Substitutions in a nanobody directed at a Nesterenkonia MoaD/ThiS family protein

The starting design was a 122-residue nanobody (VHH) that had no well-defined position on its target, a MoaD/ThiS family protein from Nesterenkonia, possibly represented here by a single domain. All structures were computed rather than measured, so every binding effect below is a prediction.

Target sequence: MGAVTVRLYAAAAEAAGTHQLSVELSSSPMALQQLLTELNETASVGRAPVADAGRVPSLERVCAQSSFLINGTRAPVSRGQVTIGDVVDVLPPFAGG

Starting nanobody sequence: QVQLQESGGGLVQAGGSLRLSCAVSGSITSFNSLDWYRQAPGKQRELVASLINDRVIVYADSVKGRFTITRDNAKNTVYLQMNSLKPEDTAVYYCHAKRRTEDDYDPRPDYWGQGTQVTVSS

The predicted pose of the binder on its target:
């Protein structure tokens, strides 16, 4: 089973509790939307009670407002496809919205 | 009442291997996510590995290629095979399972084990 590298920036890294994940897929290609849905199954787990200084948004919420690159090329969530060996960058917006 | 119980932790020398087990008191097929986390002294709890909807396996970059998460549905058990252990892997390892919230009346969509200590000596 091969893997996709997911690099997480800013709010996405904070929500996931790490800056990079190695994601093994049972089937390839996988839709980018599906990959994000699967990753969000675990994101609420980073619930250490220590996030009391401010609300840490879920990875799902952060991803809904993020841009994505697949191997450095912008990919819309609705059409993006990931295959084994790809690198996905999750880029949240800089300012409130 | 779902309970998770870890076992298999202990002391091991660097380069060695351990296999952690997490016994689930219900059916593990009812969970959308089966996970291992760890917490080292003075650090926040971090994701180690997740097995999600039988389609996706996630590893933290620090353990990829060395750790393998699997499950045995007949035994309702989740495993973490840890190879090529390093002193940096020293931590309490926690089993965790999560259900989708929309799919139950359970007030606790996620469950934690008590943790098992892994100590890797150099």
């Amino acid at each position: 089973m091969g893997a996709v590298t997911v690099r997480l920036y800013a709010a996405a890294a904070e929500a996931a509790g790490t800056h990079q994940l190695s994601v093994e897929l049972s089937s390839s290609p996988m839709a980018l939307q599906q990959l994000l849905t699967e990753l969000n199954e675990t994101a609420s787990v980073g619930r250490a009670p220590v996030a009391d200084a401010g609300r840490v948004p879920s990875l799902e919420r952060v991803c809904a407002q993020s841009s994505f690159l697949i191997n450095g090329t912008r990919a819309p969530v609705s059409r993006g496809q990931v295959t084994i060996g790809d690198v996905v960058d999750v880029l949240p917006p800089f300012a409130g919205g | 009442q779902v309970q998770l119980q870890e076992s298999g932790g202990g002391l091991v020398q660097a380069g060695g291997s351990l296999r952690l087990s997490c016994a689930v008191s219900g059916s593990i097929t009812s969970f959308n996510s089966l996970d291992w986390y760890r917490q080292a002294p003075g650090k926040q709890r971090e994701l180690v590995a997740s097995l999600i909807n039988d389609r996706v396996i996630v590893y933290a970059d620090s353990v990829k290629g060395r750790f393998t998460i699997t499950r045995d549905n007949a035994k309702n058990t989740v495993y973490l095979q840890m190879n090529s252990l390093k002193p940096e892997d020293t931590a309490v390892y926690y089993c965790h399972a999560k259900r989708r919230t929309e799919d139950d009346y359970d007030p606790r969509p996620d469950y934690w084990g008590q943790g098992t200590q892994v100590t890797v000596s150099s």

Residues were numbered sequentially along each chain, not by an antibody scheme. Each mutant was built on and compared with the template, the best design up to that point, and its substitutions were carried forward only if it improved on that design.

Mutant S50N/Y59W/R100Y was predicted to be affinity-lowering. It introduced an amide and a larger aromatic ring into CDR2 and replaced a positive charge in CDR3 with tyrosine. Neither design had a reliable placement, so no contact could account for the difference.

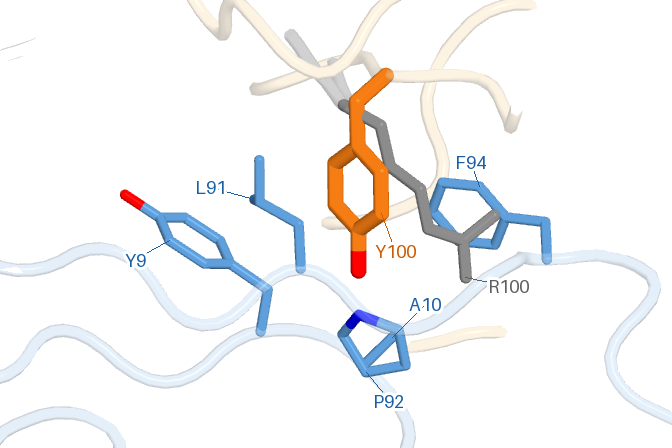
R100Y near target Tyr9, Leu91 and Phe94, with the earlier binder overlaid on the mutant's pose; the old side chain is gray, the new one orange and the target's residues blue. The close-ups each come from a single predicted structure, whose polar contacts are dashed; only those that persist from model to model count as bonds in the text.

For N32S, predicted affinity was similar to that of the template. Exchanging one small polar CDR1 residue for another left the binding position unresolved, and Asn32 was retained.

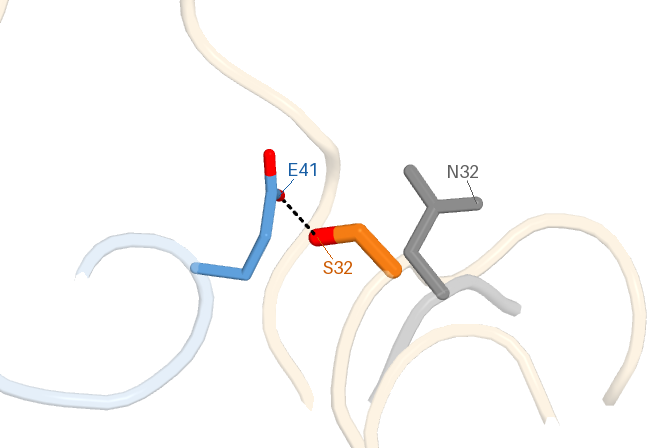
N32S with target Glu41.

In simulations of the complex, N32A/R55P was predicted to bind less favorably than the template. Alanine removed a polar group from CDR1, while proline removed a charge and a backbone hydrogen-bond donor from CDR2. With the nanobody still unplaced, the cause could not be identified.

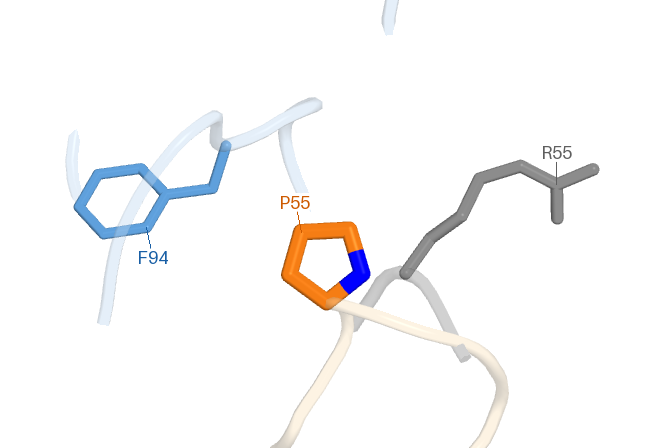
R55P and target Phe94, with the earlier binder overlaid on the mutant's pose.

Engineered into the template, R55K/E102P tightened predicted binding and became the new template. The nanobody now had a defined position, with CDR2 against a target strand and the neighboring helix. Its Lys55 made two hydrogen bonds with target Ser26, one between backbones, and lay against target Glu38. Pro102 in CDR3 made no persistent contact, although it removed a negative charge and may have stiffened the loop. The two contributions could not be separated.

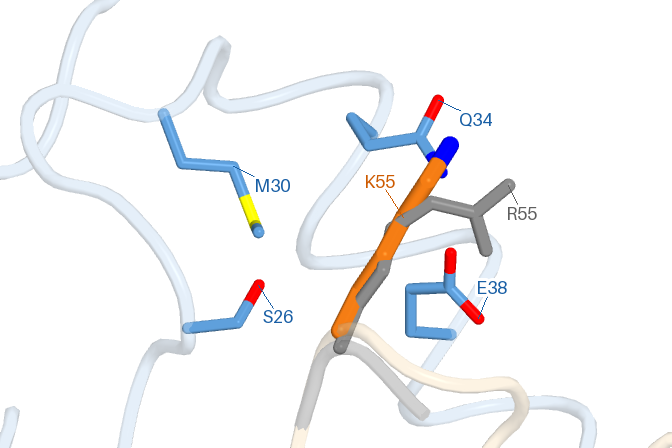
R55K with target Ser26, Met30, Gln34 and Glu38.

Mutant S50N/I52V was predicted to be strongly affinity-lowering. In the template's CDR2, Ser50 had only grazed target Thr42, whereas Ile52 had rested on target Glu38, Glu41 and Thr42. The mutant had no reliable placement. Valine may have been too short to cover this helical surface, or asparagine too large beside Thr42.

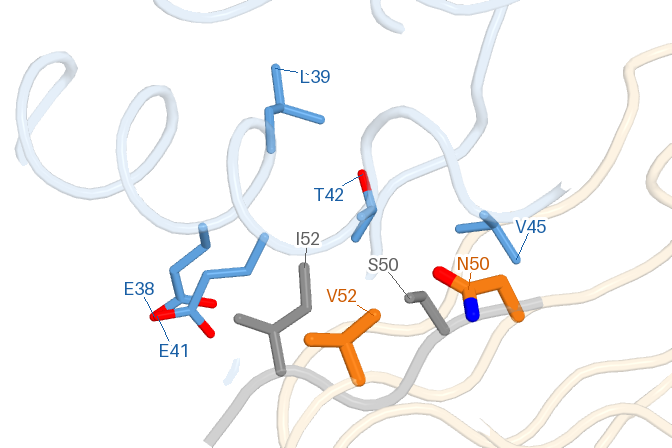
S50N/I52V with target Glu38, Glu41 and Thr42.

For V56L, predicted affinity was much higher, and the mutant became the template. Val56 in CDR2 had reached only target Met30 and Glu38. Leu56 kept both and added Val23, Leu25, Leu35 and Leu39, suggesting that its extra reach filled a hydrophobic groove between strand and helix. Nanobody Tyr59 lost its packing against target Glu24, but three polar interactions appeared. Nanobody Lys55 formed a salt bridge with target Glu38, Asp35 a hydrogen bond to target Thr42, and Asp61 a backbone hydrogen bond with target Gln20.

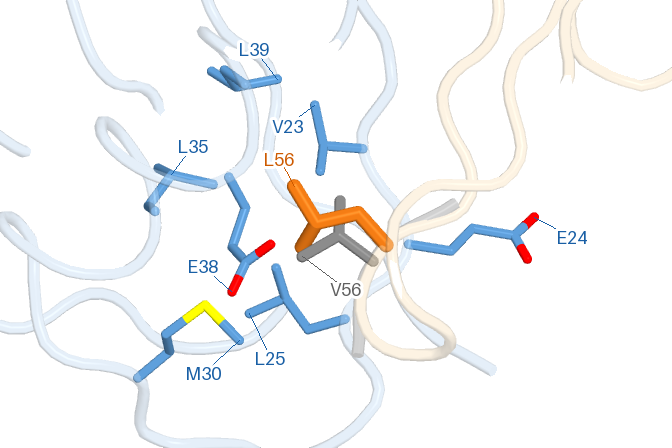
V56L with target Val23, Leu25, Met30, Leu35, Glu38 and Leu39.

In the modeled complex, S33A/K98G was expected to bind far less favorably than the template. Ser33 in CDR1 had been marginal to target Glu41 and Thr42, while Lys98 in CDR3 had packed against Glu41 and hydrogen-bonded to its backbone. The mutant no longer settled in a clear position. Removing the long, positive side chain beside a glutamate was the likelier cause, though it was not tested alone.

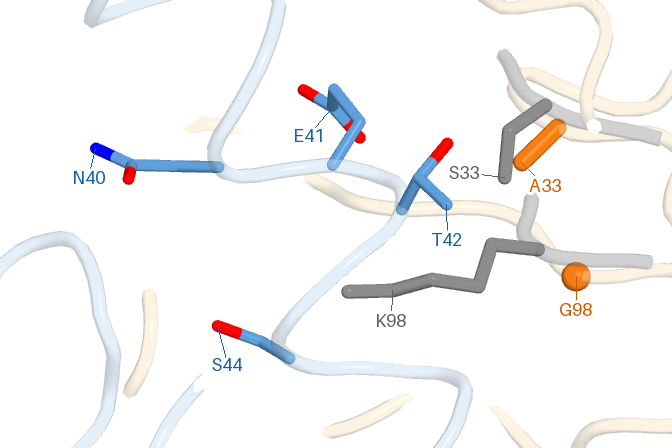
S33A/K98G with target Asn40, Glu41 and Thr42.

Introduced into the template, S33G/L56V/Y59I greatly loosened predicted binding, and the pose became uncertain. The substitutions removed the peripheral Ser33 side chain, shortened the residue in the hydrophobic groove, and replaced Tyr59, whose backbone had paired with target Ser22. Reverting to valine probably surrendered the groove packing. An earlier template had held its position with Val56, however, so the other substitutions may also have contributed.

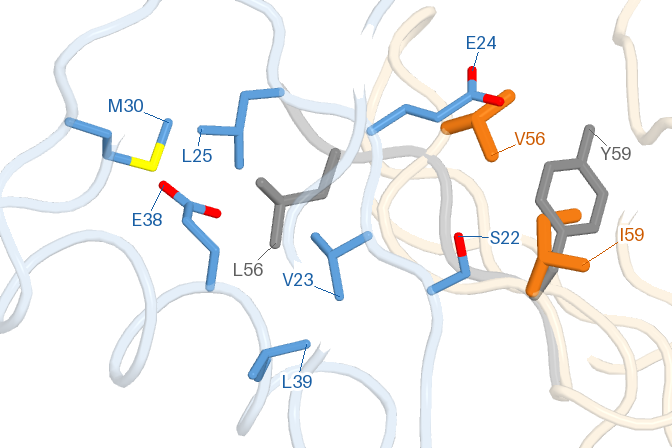
L56V/Y59I near target Ser22, Val23, Met30 and Glu38, with the mutant overlaid on the earlier design's pose.

Mutant I57R was computed to be strongly affinity-lowering. Like Ile57 in CDR2, the arginine paired with the backbone of target Glu24 and packed against that residue, but it formed no salt bridge despite the opposite charges. Nanobody Val58 gained contact with target Leu39, while Asp35 lost its hydrogen bond to target Thr42, and Ile52 and Leu56 lost contact with target Glu41 and Leu25, respectively. The β-branched isoleucine may have supported the strand better, but the local contacts did not explain so large an effect.

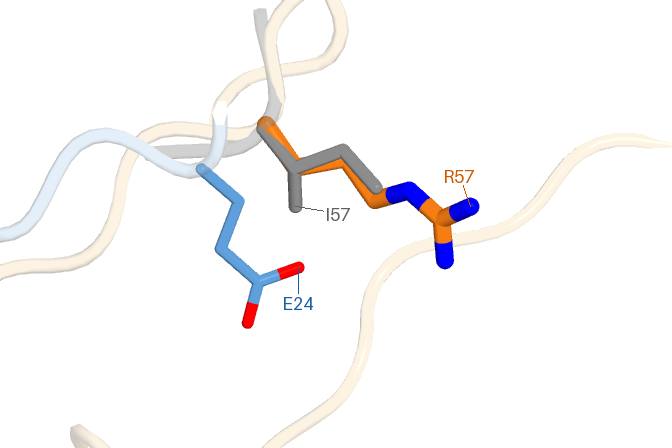
I57R with target Glu24.

For L56T/Y59S, predicted affinity was much lower than that of the template. Neither the groove packing of Leu56 nor the backbone pairing of Tyr59 with target Ser22 could be traced, because the mutant lacked a dependable pose. Threonine is both shorter and more polar than leucine and probably suited the groove poorly, although a cost from Ser59 could not be excluded.

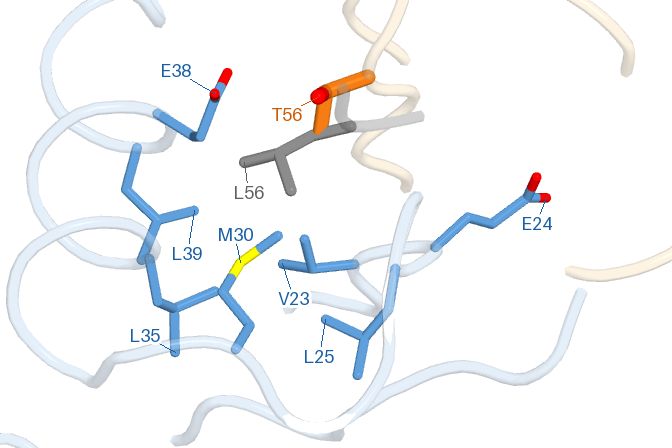
L56T with target Val23, Leu25, Met30, Leu35 and Leu39.

In simulations, N32R/S50I/K55N was predicted to bind far less favorably than the template and had no settled position. Nanobody Asn32 had lightly touched target Glu41, Ser50 had by now been hydrogen-bonded to target Thr42, and Lys55 had engaged target Ser26 and Glu38. Isoleucine could not supply the hydroxyl, nor asparagine the salt bridge, and arginine added bulk to CDR1. Any of these changes could have been responsible.

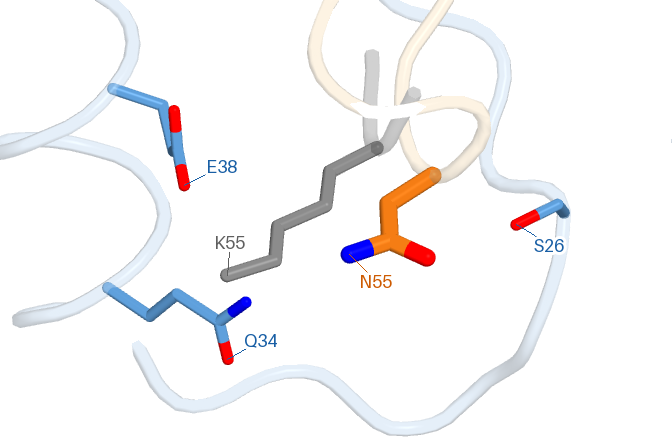
K55N with target Ser26, Gln34 and Glu38.

Engineered into the template, D35S tightened predicted binding and was carried forward. Nanobody Asp35 had hydrogen-bonded to target Thr42, whereas Ser35 made no lasting contact. Nanobody Ser33 gained packing against target Glu41, but Tyr37 and Lys98 lost hydrogen bonds to the backbones of target Thr42 and Glu41, respectively, and Leu56 lost contact with target Leu25. These contacts did not explain the gain. Removing a carboxylate near an acidic helix may have reduced repulsion or the cost of burying a charge.

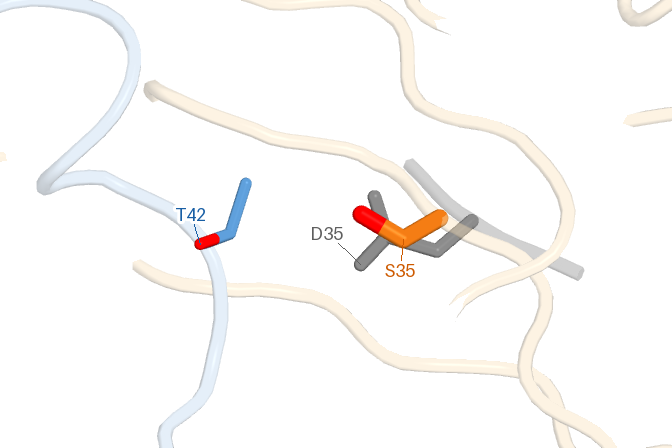
D35S with target Thr42.

Mutant N53H was predicted to be affinity-lowering. Asn53 in CDR2 had both hydrogen-bonded to and packed against target Glu38. Histidine kept only the hydrogen bond, and nanobody Lys55 lost its salt bridge to the same glutamate. The bulkier ring appeared to disturb an arrangement in which two side chains shared one carboxylate.

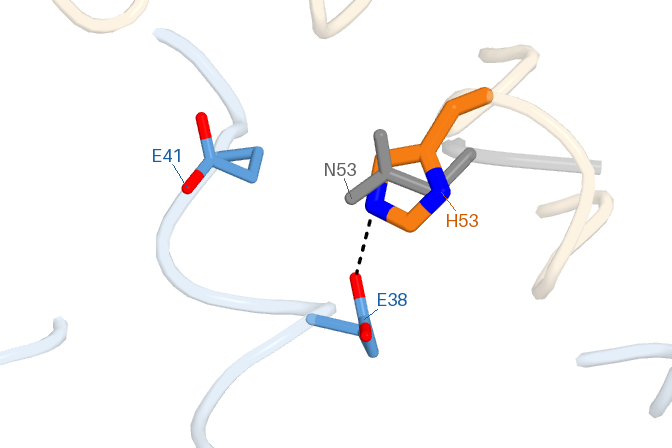
N53H with target Glu38 and Glu41.

For Y59K/K98H/D110F, predicted affinity was much lower. Nanobody Lys59 preserved the backbone pairing with target Ser22 and added a salt bridge to target Glu24. His98 hydrogen-bonded to the backbone of target Glu41 but lacked the packing that Lys98 had provided. In CDR3, Asp110 had brushed target Ala43 and Ser44, and Phe110 made no stable contact. Nanobody Lys55 also lost both hydrogen bonds to target Ser26 and its packing on Glu38. These losses plausibly outweighed the new salt bridge, but they could not be assigned to one substitution.

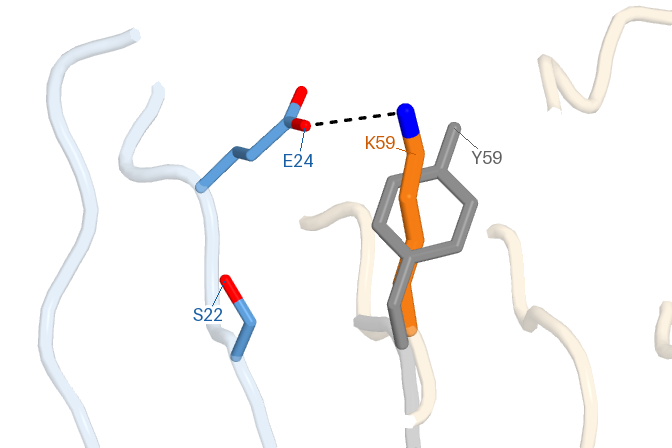
Y59K with target Ser22 and Glu24.

In the modeled complex, P109Y was expected to bind about as favorably as the template and was not adopted. Neither residue at this CDR3 position made sustained contact with the target, so the aromatic ring added no packing. Nanobody Asp104 came close to the like-charged target Glu60, with no evident net cost.

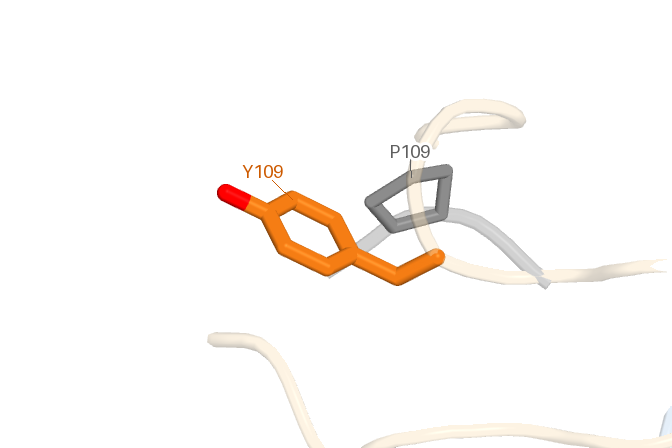
P109Y, with no target residue near enough to be drawn.

Introduced into the template, N32S/S33A/T101D tightened predicted binding and was retained. In CDR1, Ser32 kept the packing of Asn32 against target Glu41 and added a hydrogen bond to it. Ala33 still packed there but lost the hydrogen bond that Ser33 had made to the Glu41 backbone. Position 101 in CDR3 had no steady contact before or after, while nanobody Lys98 gained a salt bridge to Glu41. Better engagement of this glutamate was a plausible explanation, though no single substitution could be credited. N32S alone had made little difference earlier, but in a nanobody that had no defined position.

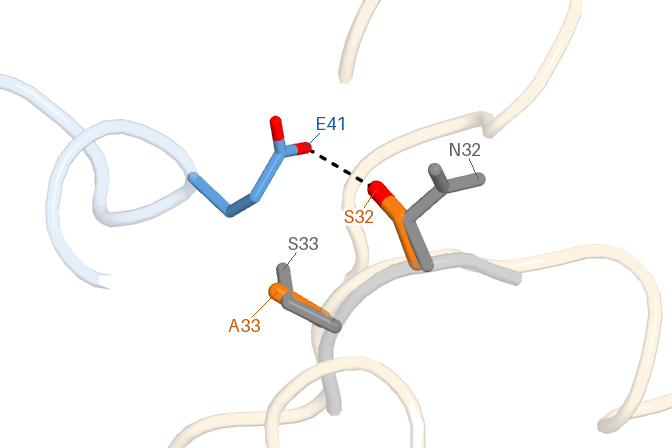
N32S/S33A with target Glu41.

This mutant was the best design overall, differing from the start by N32S/S33A/D35S/R55K/V56L/T101D/E102P. It was predicted to bind far better than the starting nanobody, through a confidently modeled interface.

Final nanobody sequence: QVQLQESGGGLVQAGGSLRLSCAVSGSITSFSALSWYRQAPGKQRELVASLINDKLIVYADSVKGRFTITRDNAKNTVYLQMNSLKPEDTAVYYCHAKRRDPDDYDPRPDYWGQGTQVTVSS

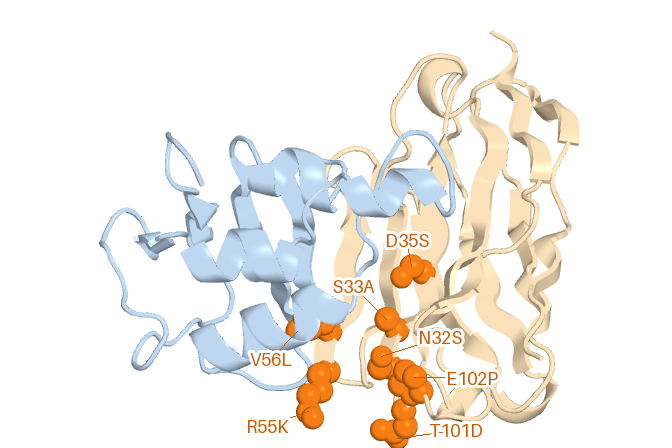
The whole final complex, with the target in pale blue, the nanobody in pale orange and the side chains that differ from the start as orange spheres.

Overall, the predictions favored a binder whose CDR2 ran alongside the target's strand, with nanobody Lys55, Ile57, Tyr59 and the adjoining Asp61 making backbone hydrogen bonds to target Ser26, Glu24, Ser22 and Gln20, respectively. The clearest side-chain preference was for leucine at position 56, long and nonpolar enough to reach target Val23, Met30, Leu35 and Leu39, with nanobody Val58 packing nearby on target Leu21 and Val23. At position 57, isoleucine was strongly preferred to arginine.

On the target's helix, the predictions favored positive and compact polar partners for two glutamates. Glu38 was engaged by nanobody Lys55 and Asn53, and Glu41 by Lys98 and the small Ser32 and Ala33, with Ile52 resting on both. Neutral serine was preferred to aspartate at nanobody position 35. Framework residues Tyr37, Gln44, Arg45 and Trp112, together with His96 in CDR3, covered the target loop from Ala43 to Pro49, but were not varied.

The predictions argued against a shorter residue at position 56, histidine at 53, and adding positive charge at 57 merely because a glutamate lay nearby. Mutants that made position 56 polar, shortened Ile52, or replaced Ser50, Lys55, Tyr59 or Lys98 also had weaker predicted binding, although those substitutions were only examined in combination with others.